Mutating a minibinder against Lentzea GrpE

Target, protein GrpE from Lentzea (possibly one domain of it): MDEDTPEHELGKELAELRDLFQRRLLNDRLQKQMYDELCRQLDQAGEDRVRQILDPVLRQVILVLDRIGAAPRCDDVDSISNELEELLVRQGVNRMACVGAPFTPNLHQAVRVAEVNSAEHDGVVLREVRGGYLHGDRVLRAAEVEVGKFTPAEGGEPCAASS

Starting minibinder, 76 residues: GFLRRTLEELKRARPKSPEERQITAALIYQFEQYIEEFGDDAFDEEFEENEPYAETLEEGLAAFVREAIRFLRRLQ

Computed backbone of the complex, before any changes:
């Protein structure tokens, strides 16, 4: 119910009280820290909402890039791929560099485990099956990888491939 | 914890096709690495206490755990 002058005067009094309260809080170091933390949490919640809306779209762009990578190479296809990758980079989405890196369970999804002959390659990403992407410091899509596993031979004889 | 119980179920699974065996081996590897990096209780609150954490469709770790559960159900 909109009302007359008394409610307008109450609104002014509430605004004045808020200004006085805010000044007192801002002069208190602990209260300022709490206020700053609340503002940071509100900003984070807003960024989370935007990521919730945008990340599905960005994932679809990544799926298009996957299809382009499976297509025959030509100048037009390469140009389109580069433009889509630039769009992702402008949004803070970067492709992971996986091959040769240690397997990291929150960045990589193992889709194949391959036996390796050397302990040097134990737990190392041998091949990227599908690219992974980071949106800032968060995983947008884990990379699908083939990881190496070394099983030490008990007699010192290397594991022979069966055929 | 939840991760270790799921790992033990994966190890008990009897995959029949070459594809199922490869997927099972990859999932076992993933869970073993995750337990080593983060501990076997890392997901206990997300998967044992309440279902609301399943709503956070996060890529990476949560996705592979959901896929492992779906895979185990198919093997039953």
């Amino acid at each position: 119910m909109d009302e007359d002058t008394p409610e307008h005067e109450l609104g002014k009094e509430l605004a004045e009280l808020r200004d006085l309260f805010q000044r007192r809080l801002l002069n208190d170091r602990l209260q300022k820290q709490m206020y700053d933390e609340l503002c940071r949490q509100l900003d984070q919640a807003g960024e989370d909402r935007v990521r919730q809306i945008l990340d599905p779209v960005l994932r679809q762009v990544i799926l298009v890039l996957d299809r382009i990578g499976a297509a025959p190479r030509c100048d037009d296809v390469d140009s389109i791929s580069n433009e889509l990758e630039e769009l992702l980079v402008r949004q803070g989405v970067n492709r992971m560099a996986c091959v040769g890196a240690p397997f990291t369970p929150n960045l990589h999804q193992a889709v194949r485990v391959a036996e390796v002959n050397s302990a040097e390659h134990d737990g190392v990403v041998l091949r990227e099956v599908r690219g992974g992407y980071l949106h800032g410091d968060r995983v947008l899509r884990a990379a699908e990888v083939e990881v190496g596993k070394f099983t030490p031979a008990e007699g010192g004889e290397p594991c022979a491939a069966s055929s | 914890g939840f991760l270790r119980r799921t790992l033990e179920e994966l190890k008990r699974a009897r995959p029949k096709s070459p594809e199922e065996r490869q997927i099972t081996a990859a999932l076992i590897y993933q869970f073993e690495q995750y337990i080593e990096e983060f501990g076997d209780d890392a997901f206990d609150e997300e998967f044992e206490e309440n279902e609301p954490y399943a709503e956070t469709l996060e890529e990476g770790l949560a996705a592979f755990v959901r896929e492992a559960i779906r895979f185990l159900r198919r093997l039953q």

All structures and all gains or losses in binding described here came from computation, and none was checked by experiment.

The site lay mainly on strands and loops of GrpE, with the binder's second helix set against it. Along that helix, Q22 met target R112, A26 sat against target A110 and V111, and Y29 covered target F103, V113 and V147. Binder Q30 hydrogen-bonded to the target backbone, while binder Q33, Y34 and F38 lined the target loop carrying F103, P105 and N106. From a binder loop, E59 reached target R59. Each round mutated the template, meaning the best design up to that point.

Round 1 tried Q22→E/E59→N. Binder Q22 had rested against target R112, and E59 had formed a salt bridge with target R59. Predicted binding was about unchanged. The new E22 made a salt bridge with target R112, while N59 only grazed target R59. One charge pair had been traded for another, and the effects may have cancelled. The starting design remained the template.

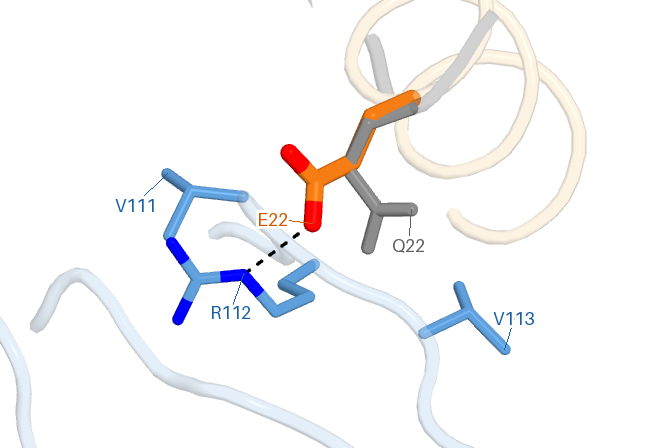
Q22→E beside target V111, R112 and V113, with the old side chain gray, the new one orange and target residues blue. In every panel, a dashed line is a polar contact in that particular model; the description keeps to bonds found in a majority of the models.

Round 2 made K11→R/Q22→E/E58→P/E59→N. Binder K11 had no steady contact, E58 brushed target R138, and Q22 and E59 met target R112 and R59, respectively. The set was predicted to strengthen binding and became the template. Binder E22 again paired with target R112, but N59 now hydrogen-bonded to the backbone of target P105 and N106 and lay against N106, V139 and A142. Binder P58 skimmed target N106, and R11 stayed off the interface. Proline restricts the backbone and may have steered its neighbour into place, although K11→R also distinguished this round from the first.

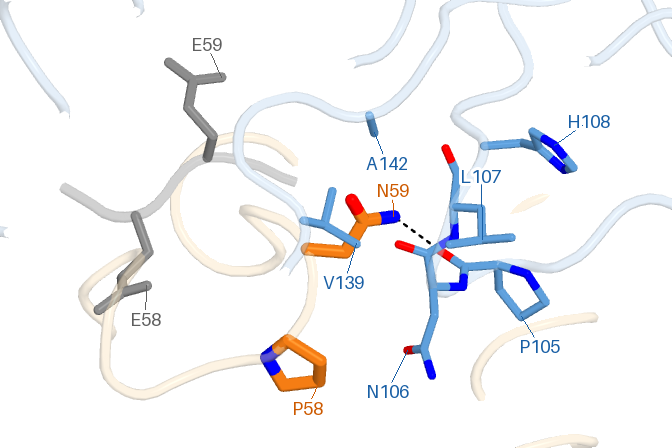
E59→N and E58→P near target P105, N106, V139 and A142, with the old binder laid onto the new pose.

In round 3, the mutations were Q33→L/E55→Y. Binder Q33 had lain against target F103 and P105, and E55 had just reached target Q52. Binding was predicted to weaken greatly, and the template was kept. No reliable bound structure emerged. Leucine would seem a reasonable partner for phenylalanine and proline, so the old contacts did not explain the loss.

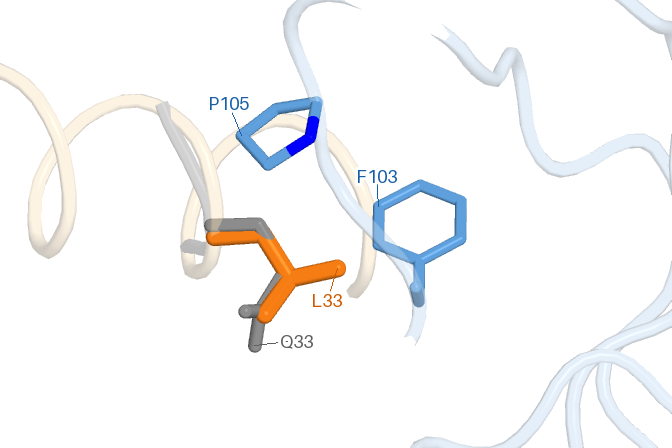
Q33→L by target F103 and P105, overlaid on the template's pose.

Round 4 introduced E22→W/F38→M. Binder E22 had held the salt bridge to target R112, while F38 had only slight contact with target N106. The pair was predicted to weaken binding sharply and was dropped. The variant could not be placed with confidence. Tryptophan removed the charge that complemented the arginine and may also have been too bulky, though its effect was not separated from the methionine's.

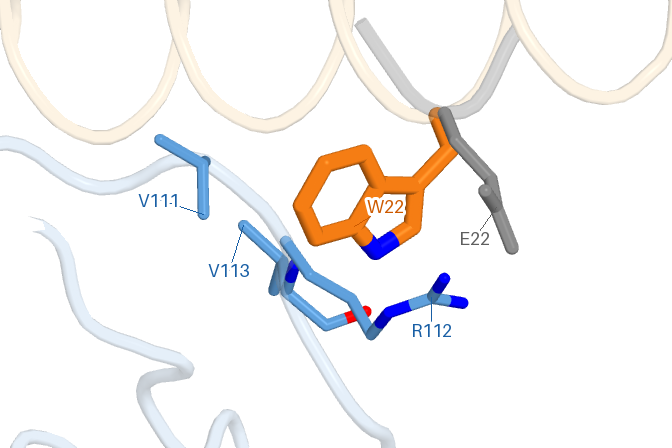
E22→W by target V111, R112 and V113, overlaid on the template's pose.

Round 5 tested L27→K/D44→T/F47→D, in the binder's second helix, the following loop and the third helix. None of the old residues had steady contact with GrpE. The mutations were predicted to strengthen binding, and all were carried forward. The new residues made no steady contact either, leaving the gain unexplained by the interface. Replacing two hydrophobic side chains with charged ones might have altered how the binder's own helices settled together.

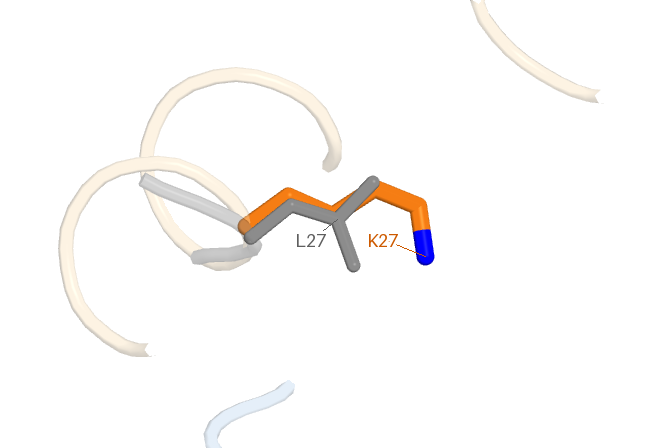
L27→K, with no target residue near enough to be drawn.

Round 6 combined A26→D/Y29→V/P58→K/N59→D. Binder A26 had fitted against target A110 and V111, and Y29 against target F103, V113 and V147. In the binder loop, P58 grazed target N106, while N59 hydrogen-bonded to that residue and touched target V139. A large weakening of binding was predicted, so the template stood. With no dependable pose, the cause could only be inferred. Aspartate at 26 would put a charge against nonpolar side chains, and valine at 29 would cover much less surface than a ring.

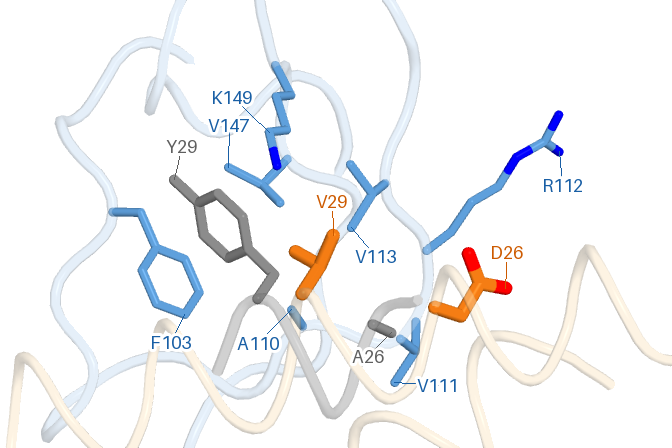
Y29→V and A26→D near target F103, A110, V111, V113 and V147, overlaid on the template's pose.

For round 7, the set was E22→Q/T24→S/Y29→R/P52→N. Binder E22 had paired with target R112 and Y29 had covered the target's hydrophobic patch, whereas T24 and P52 had no lasting contacts. Predicted binding weakened severely, and the set was discarded. The complex was too uncertain to interpret. Glutamine at 22 had been compatible with the starting pose, which made R29 the likelier problem: it brought a positive charge to a nonpolar patch close to target R112 and K149.

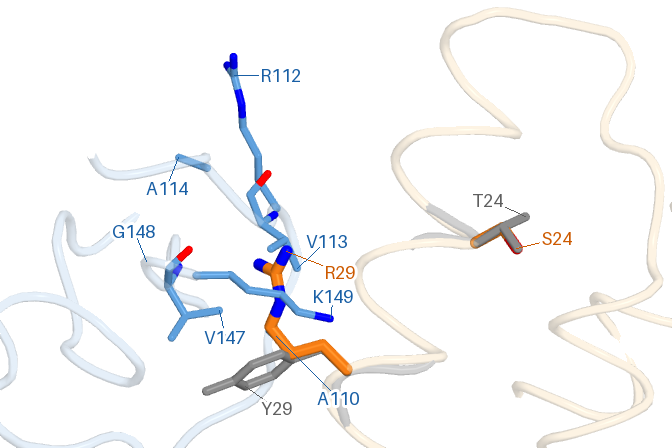
Y29→R and T24→S near target R112, V113, V147 and K149, overlaid on the template's pose.

Round 8 made Q30→D/E32→S. Binder Q30 had hydrogen-bonded to the backbone of target P105, H108 and A110, and E32 had brushed target K149. This variant was predicted to weaken binding and was not kept. Binder D30 touched target F103 and A110 but retained only the hydrogen bond to A110, and S32 had no steady contact. Binder F64 gained contact with target Q109, while Q33 lost its packing and Y34 its hydrogen bond at target P105. Aspartate is shorter than glutamine and lacks its amide donor, so it probably could not span the same backbone groups.

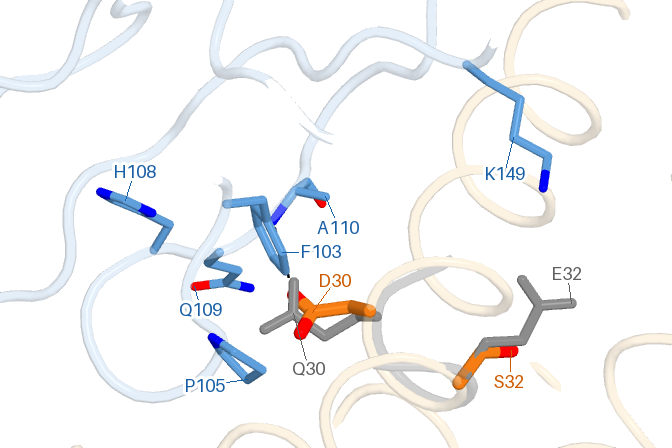
Q30→D and E32→S with target F103, P105, H108, A110 and K149.

Round 9 tried E22→Q/Q30→A/Y34→E. Binder E22 had supplied the salt bridge and Q30 the backbone hydrogen bonds, while Y34 had both leaned on target P105 and bonded to its backbone. The prediction was for much weaker binding, leaving the template in place. No trustworthy pose was found. Alanine has no side-chain hydrogen bonding, and losing that along with a charge pair and an aromatic contact probably removed too much support.

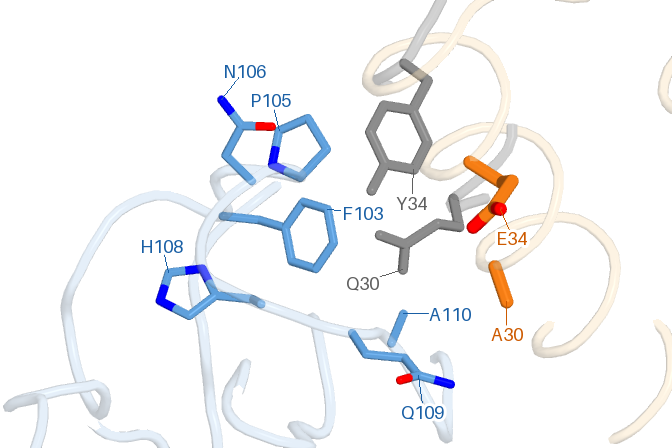
Q30→A and Y34→E near target P105, H108 and A110, overlaid on the template's pose.

Round 10 brought in E22→D/Q30→L/Y34→W/F38→H. In order, the old residues had engaged target R112, the target backbone at P105, H108 and A110, target P105, and target N106. Together the mutations were predicted to weaken binding greatly, and none was retained. The binder's placement was unresolved. Leucine is close to glutamine in size but nonpolar, so it may have covered backbone groups without satisfying them. The other mutations could have added to the loss.

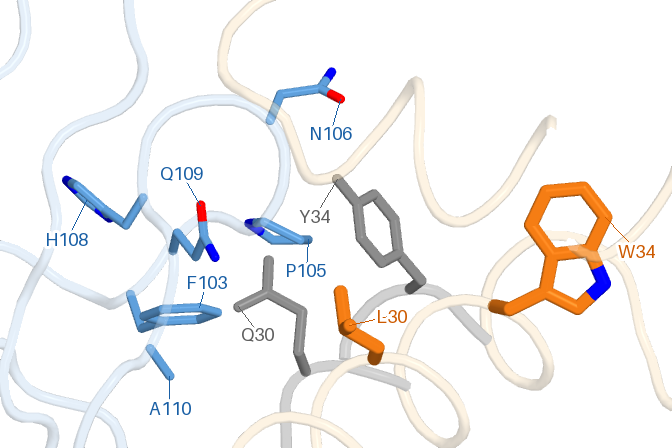
Q30→L and Y34→W near target P105, N106, H108 and A110, overlaid on the template's pose.

Round 11 tested A26→M/Q33→F/F38→W. Binder A26 had sat against target A110 and V111, Q33 against target F103 and P105, and F38 against target N106. Binding was predicted to be far weaker, and the template held. There was no reliable complex to inspect. Every replacement was larger, and crowding, perhaps most at the close-fitting alanine, may have held the helix away from the target.

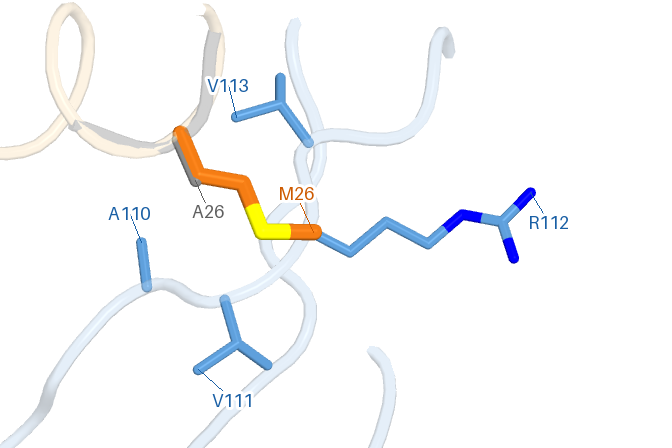
A26→M by target A110, V111, R112 and V113, overlaid on the template's pose.

In round 12, Y29→Q/Q30→I/Q33→Y altered the middle of the second helix. Binder Y29 had covered target F103, V113 and V147, Q30 had bonded to the target backbone, and Q33 had met target F103 and P105. The combination was predicted to weaken binding drastically and was set aside. It gave no convincing pose. Plausibly the chemistry was now reversed, with an amide facing the hydrophobic patch and a hydrocarbon facing polar backbone groups.

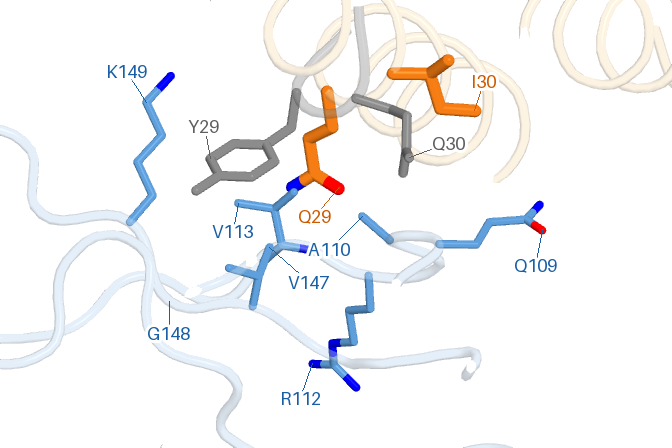
Y29→Q and Q30→I near target Q109, A110, V113 and V147, overlaid on the template's pose.

Round 13 made A25→V/Q33→N/N59→S. Binder A25 had scarcely reached target V113, Q33 had lain on target F103 and P105, and N59 had bonded to target N106 and touched V139. Predicted binding stayed essentially level, so the template was not replaced. Binder V25 now packed against target V113, N33 kept the old contacts, and S59 hydrogen-bonded to the backbone of target V139 and L140. Binder Q30 also picked up target Q109. Smaller polar residues thus appeared tolerable at 33 and 59, unless the valine had masked a cost.

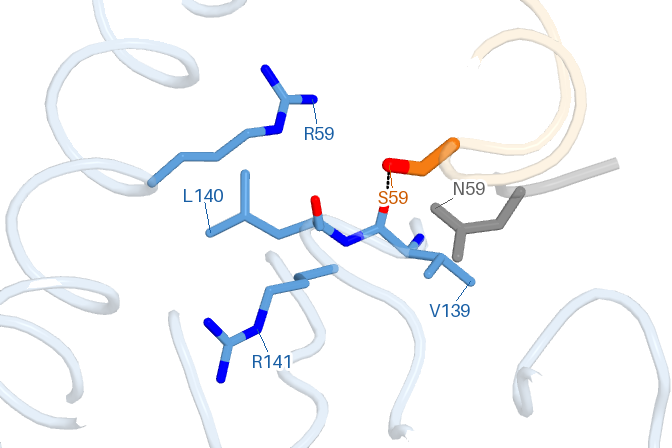
N59→S near target R59, V139, L140 and R141, with the old binder laid onto the new pose.

Round 14 tried F38→L/L57→A. Binder F38 had rested on target N106, and L57 had no steady contact. The pair was predicted to strengthen binding and entered the template. Binder L38 made no lasting contact and A57 only brushed target R59, but the loop's contacts changed. Binder P58 now lay against target R59, and N59 exchanged its hydrogen bond to the backbone of target N106 for bonds to that of V139 and L140. The benefit was probably indirect, through a better seated loop, and could not be assigned to either mutation alone.

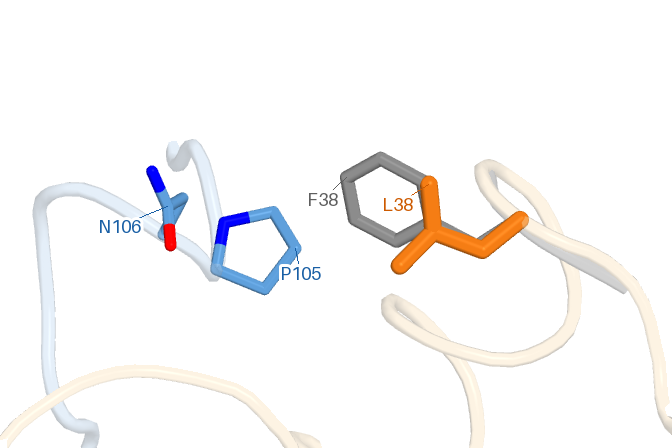
F38→L beside target P105 and N106.

Round 15 combined Y29→H/Q30→V/E32→K/N59→D. Binder Y29 had covered the hydrophobic patch, Q30 had bonded to the target backbone, and E32 had skimmed target K149. Binder N59 had hydrogen-bonded to the backbone of target V139, L140 and A142. A steep weakening of binding was predicted, and the variant was dropped. Its position on GrpE was uncertain. Neither valine nor charged aspartate can donate side-chain hydrogen bonds, so the helix and the loop may both have lost their hold.

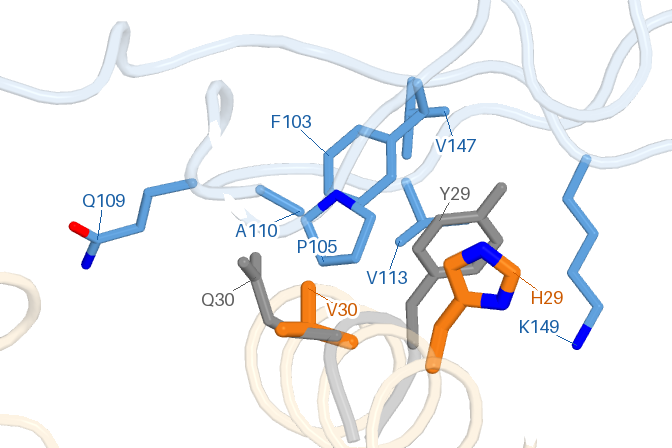
Y29→H and Q30→V near target F103, P105, A110, V113 and V147, overlaid on the template's pose.

Round 16 introduced Q33→F/Y34→K. Both old residues had contacted target P105, with binder Q33 also touching target F103 and Y34 adding a hydrogen bond to the target backbone. These mutations were predicted to weaken binding heavily and were not adopted. No pose could be trusted. Flexible lysine was probably a poor substitute for a ring against proline. Phenylalanine at 33 had now accompanied a large loss twice, though never on its own.

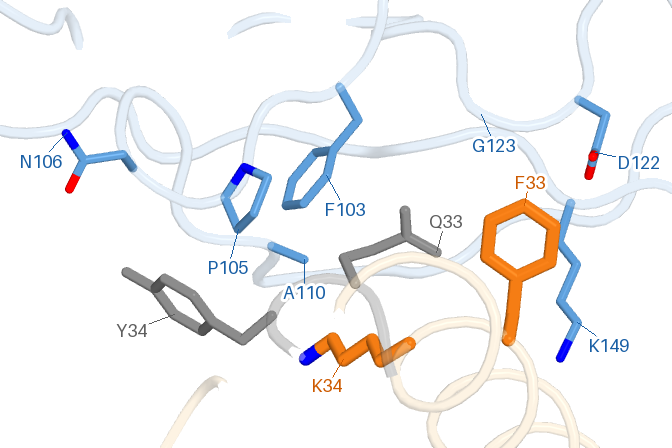
Q33→F and Y34→K near target F103, P105 and N106, overlaid on the template's pose.

For round 17, the mutations were Y29→Q/Q30→V/Y34→R. The binder's tyrosines had covered the hydrophobic patch and target P105, with Q30 bonding to the target backbone between them. Predicted binding was very much weaker, and the template stayed. The modelled complex was unreliable. Removing both rings and the central amide likely stripped the helix of its main attachments.

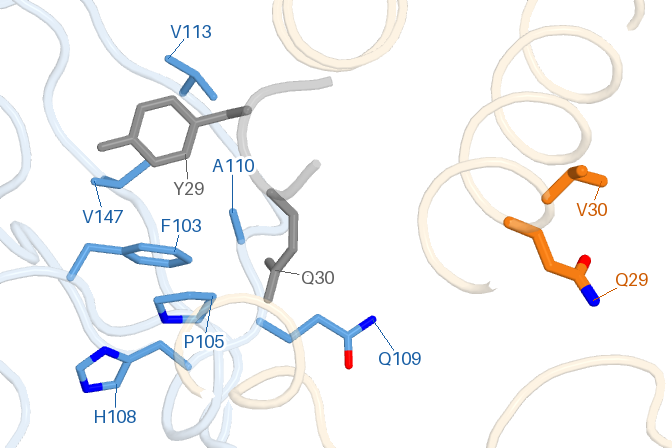
Y29→Q and Q30→V near target F103, H108, A110, V113 and V147, overlaid on the template's pose.

Round 18 tested E22→S/Q33→I/P58→Y. Binder E22 had paired with target R112, Q33 had met target F103 and P105, and P58 had lain against target R59. The set was predicted to weaken binding and was left behind. In a shifted pose, binder S22 hydrogen-bonded to target R112, which A26 now also touched. Binder I33 kept the old packing, and Y58 lay on target V139 and A142. Binder N59 lost its hold on target V139, as did E37 on target P105. The missing salt bridge and a tyrosine intruding on the asparagine's site were both plausible causes.

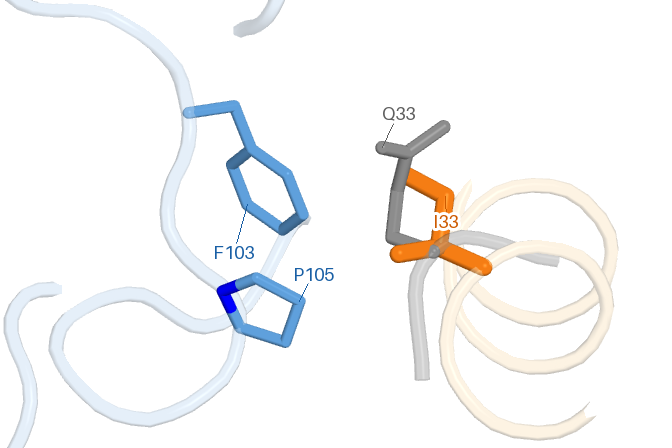
Q33→I beside target F103 and P105.

Round 19 made Q30→S/Y34→V. Binder Q30 had touched target F103 and bonded to the backbone of P105, H108 and A110, while binder Y34 had packed and hydrogen-bonded at target P105. Binding was predicted to weaken greatly, and the template was retained. New contacts could not be assigned with confidence. Serine was probably too short to replace glutamine, and valine offered neither the ring nor the hydroxyl of tyrosine.

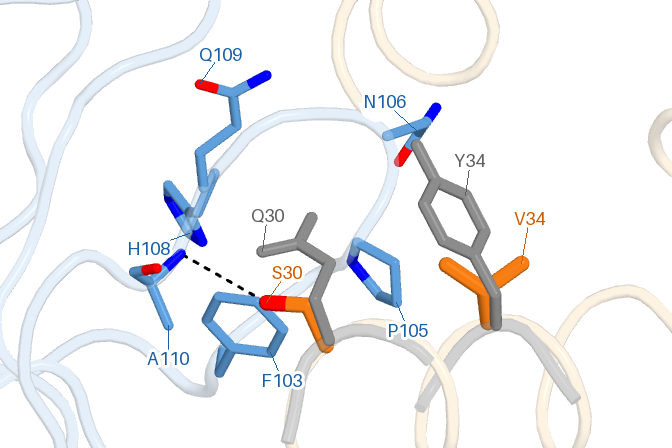
Q30→S and Y34→V with target F103, P105, H108 and A110.

The best design overall was the template from round 14: GFLRRTLEELRRARPKSPEEREITAAKIYQFEQYIEELGDDAFTEEDEENEPYAETAPNGLAAFVREAIRFLRRLQ

It carried K11→R/Q22→E/L27→K/F38→L/D44→T/F47→D/L57→A/E58→P/E59→N and was predicted to bind far more strongly than the start, with a confidently modelled interface. The central contacts of the second helix were preserved. Additions included the salt bridge from binder E22, contact between binder E37 and target P105, and a hydrogen bond from the backbone of binder T56 to target R59.

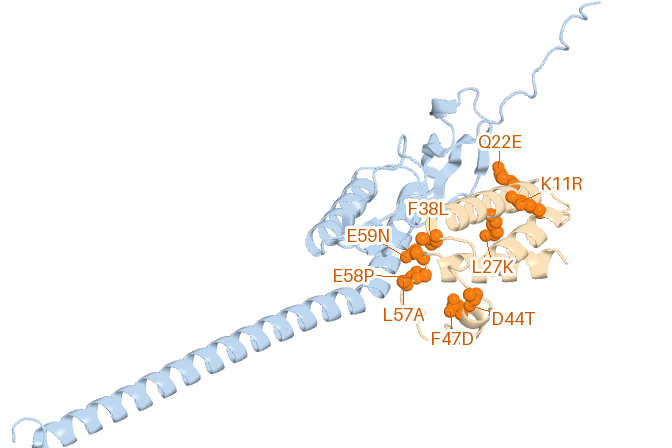
The whole final complex, with the target pale blue, the binder pale orange and side chains that differ from the start as orange spheres.

Against this target, the predictions favored a helix combining hydrophobic packing with hydrogen bonds to exposed backbone. That meant a small residue at binder 26 against target A110 and V111, tyrosine at 29 over target F103, V113 and V147, glutamine at 30 reaching the backbone of target P105, H108 and A110, and tyrosine at 34 on target P105. Glutamate at binder 22 complemented target R112, and an amide side chain suited binder 33. In the binder loop, they favored proline at 58 followed by a small neutral hydrogen-bonding residue, asparagine or perhaps serine, facing the backbone of target V139 and L140. Binder 38 did not need a ring.

The predictions disfavored every variant that replaced binder A26, Y29, Q30 or Y34, as well as those with hydrophobic or aromatic residues at 33, aspartate at 59, or E22 exchanged for something else. Because mutations always came in groups, these preferences were inferred from recurring patterns, with the most repeated evidence pointing to keeping Q30.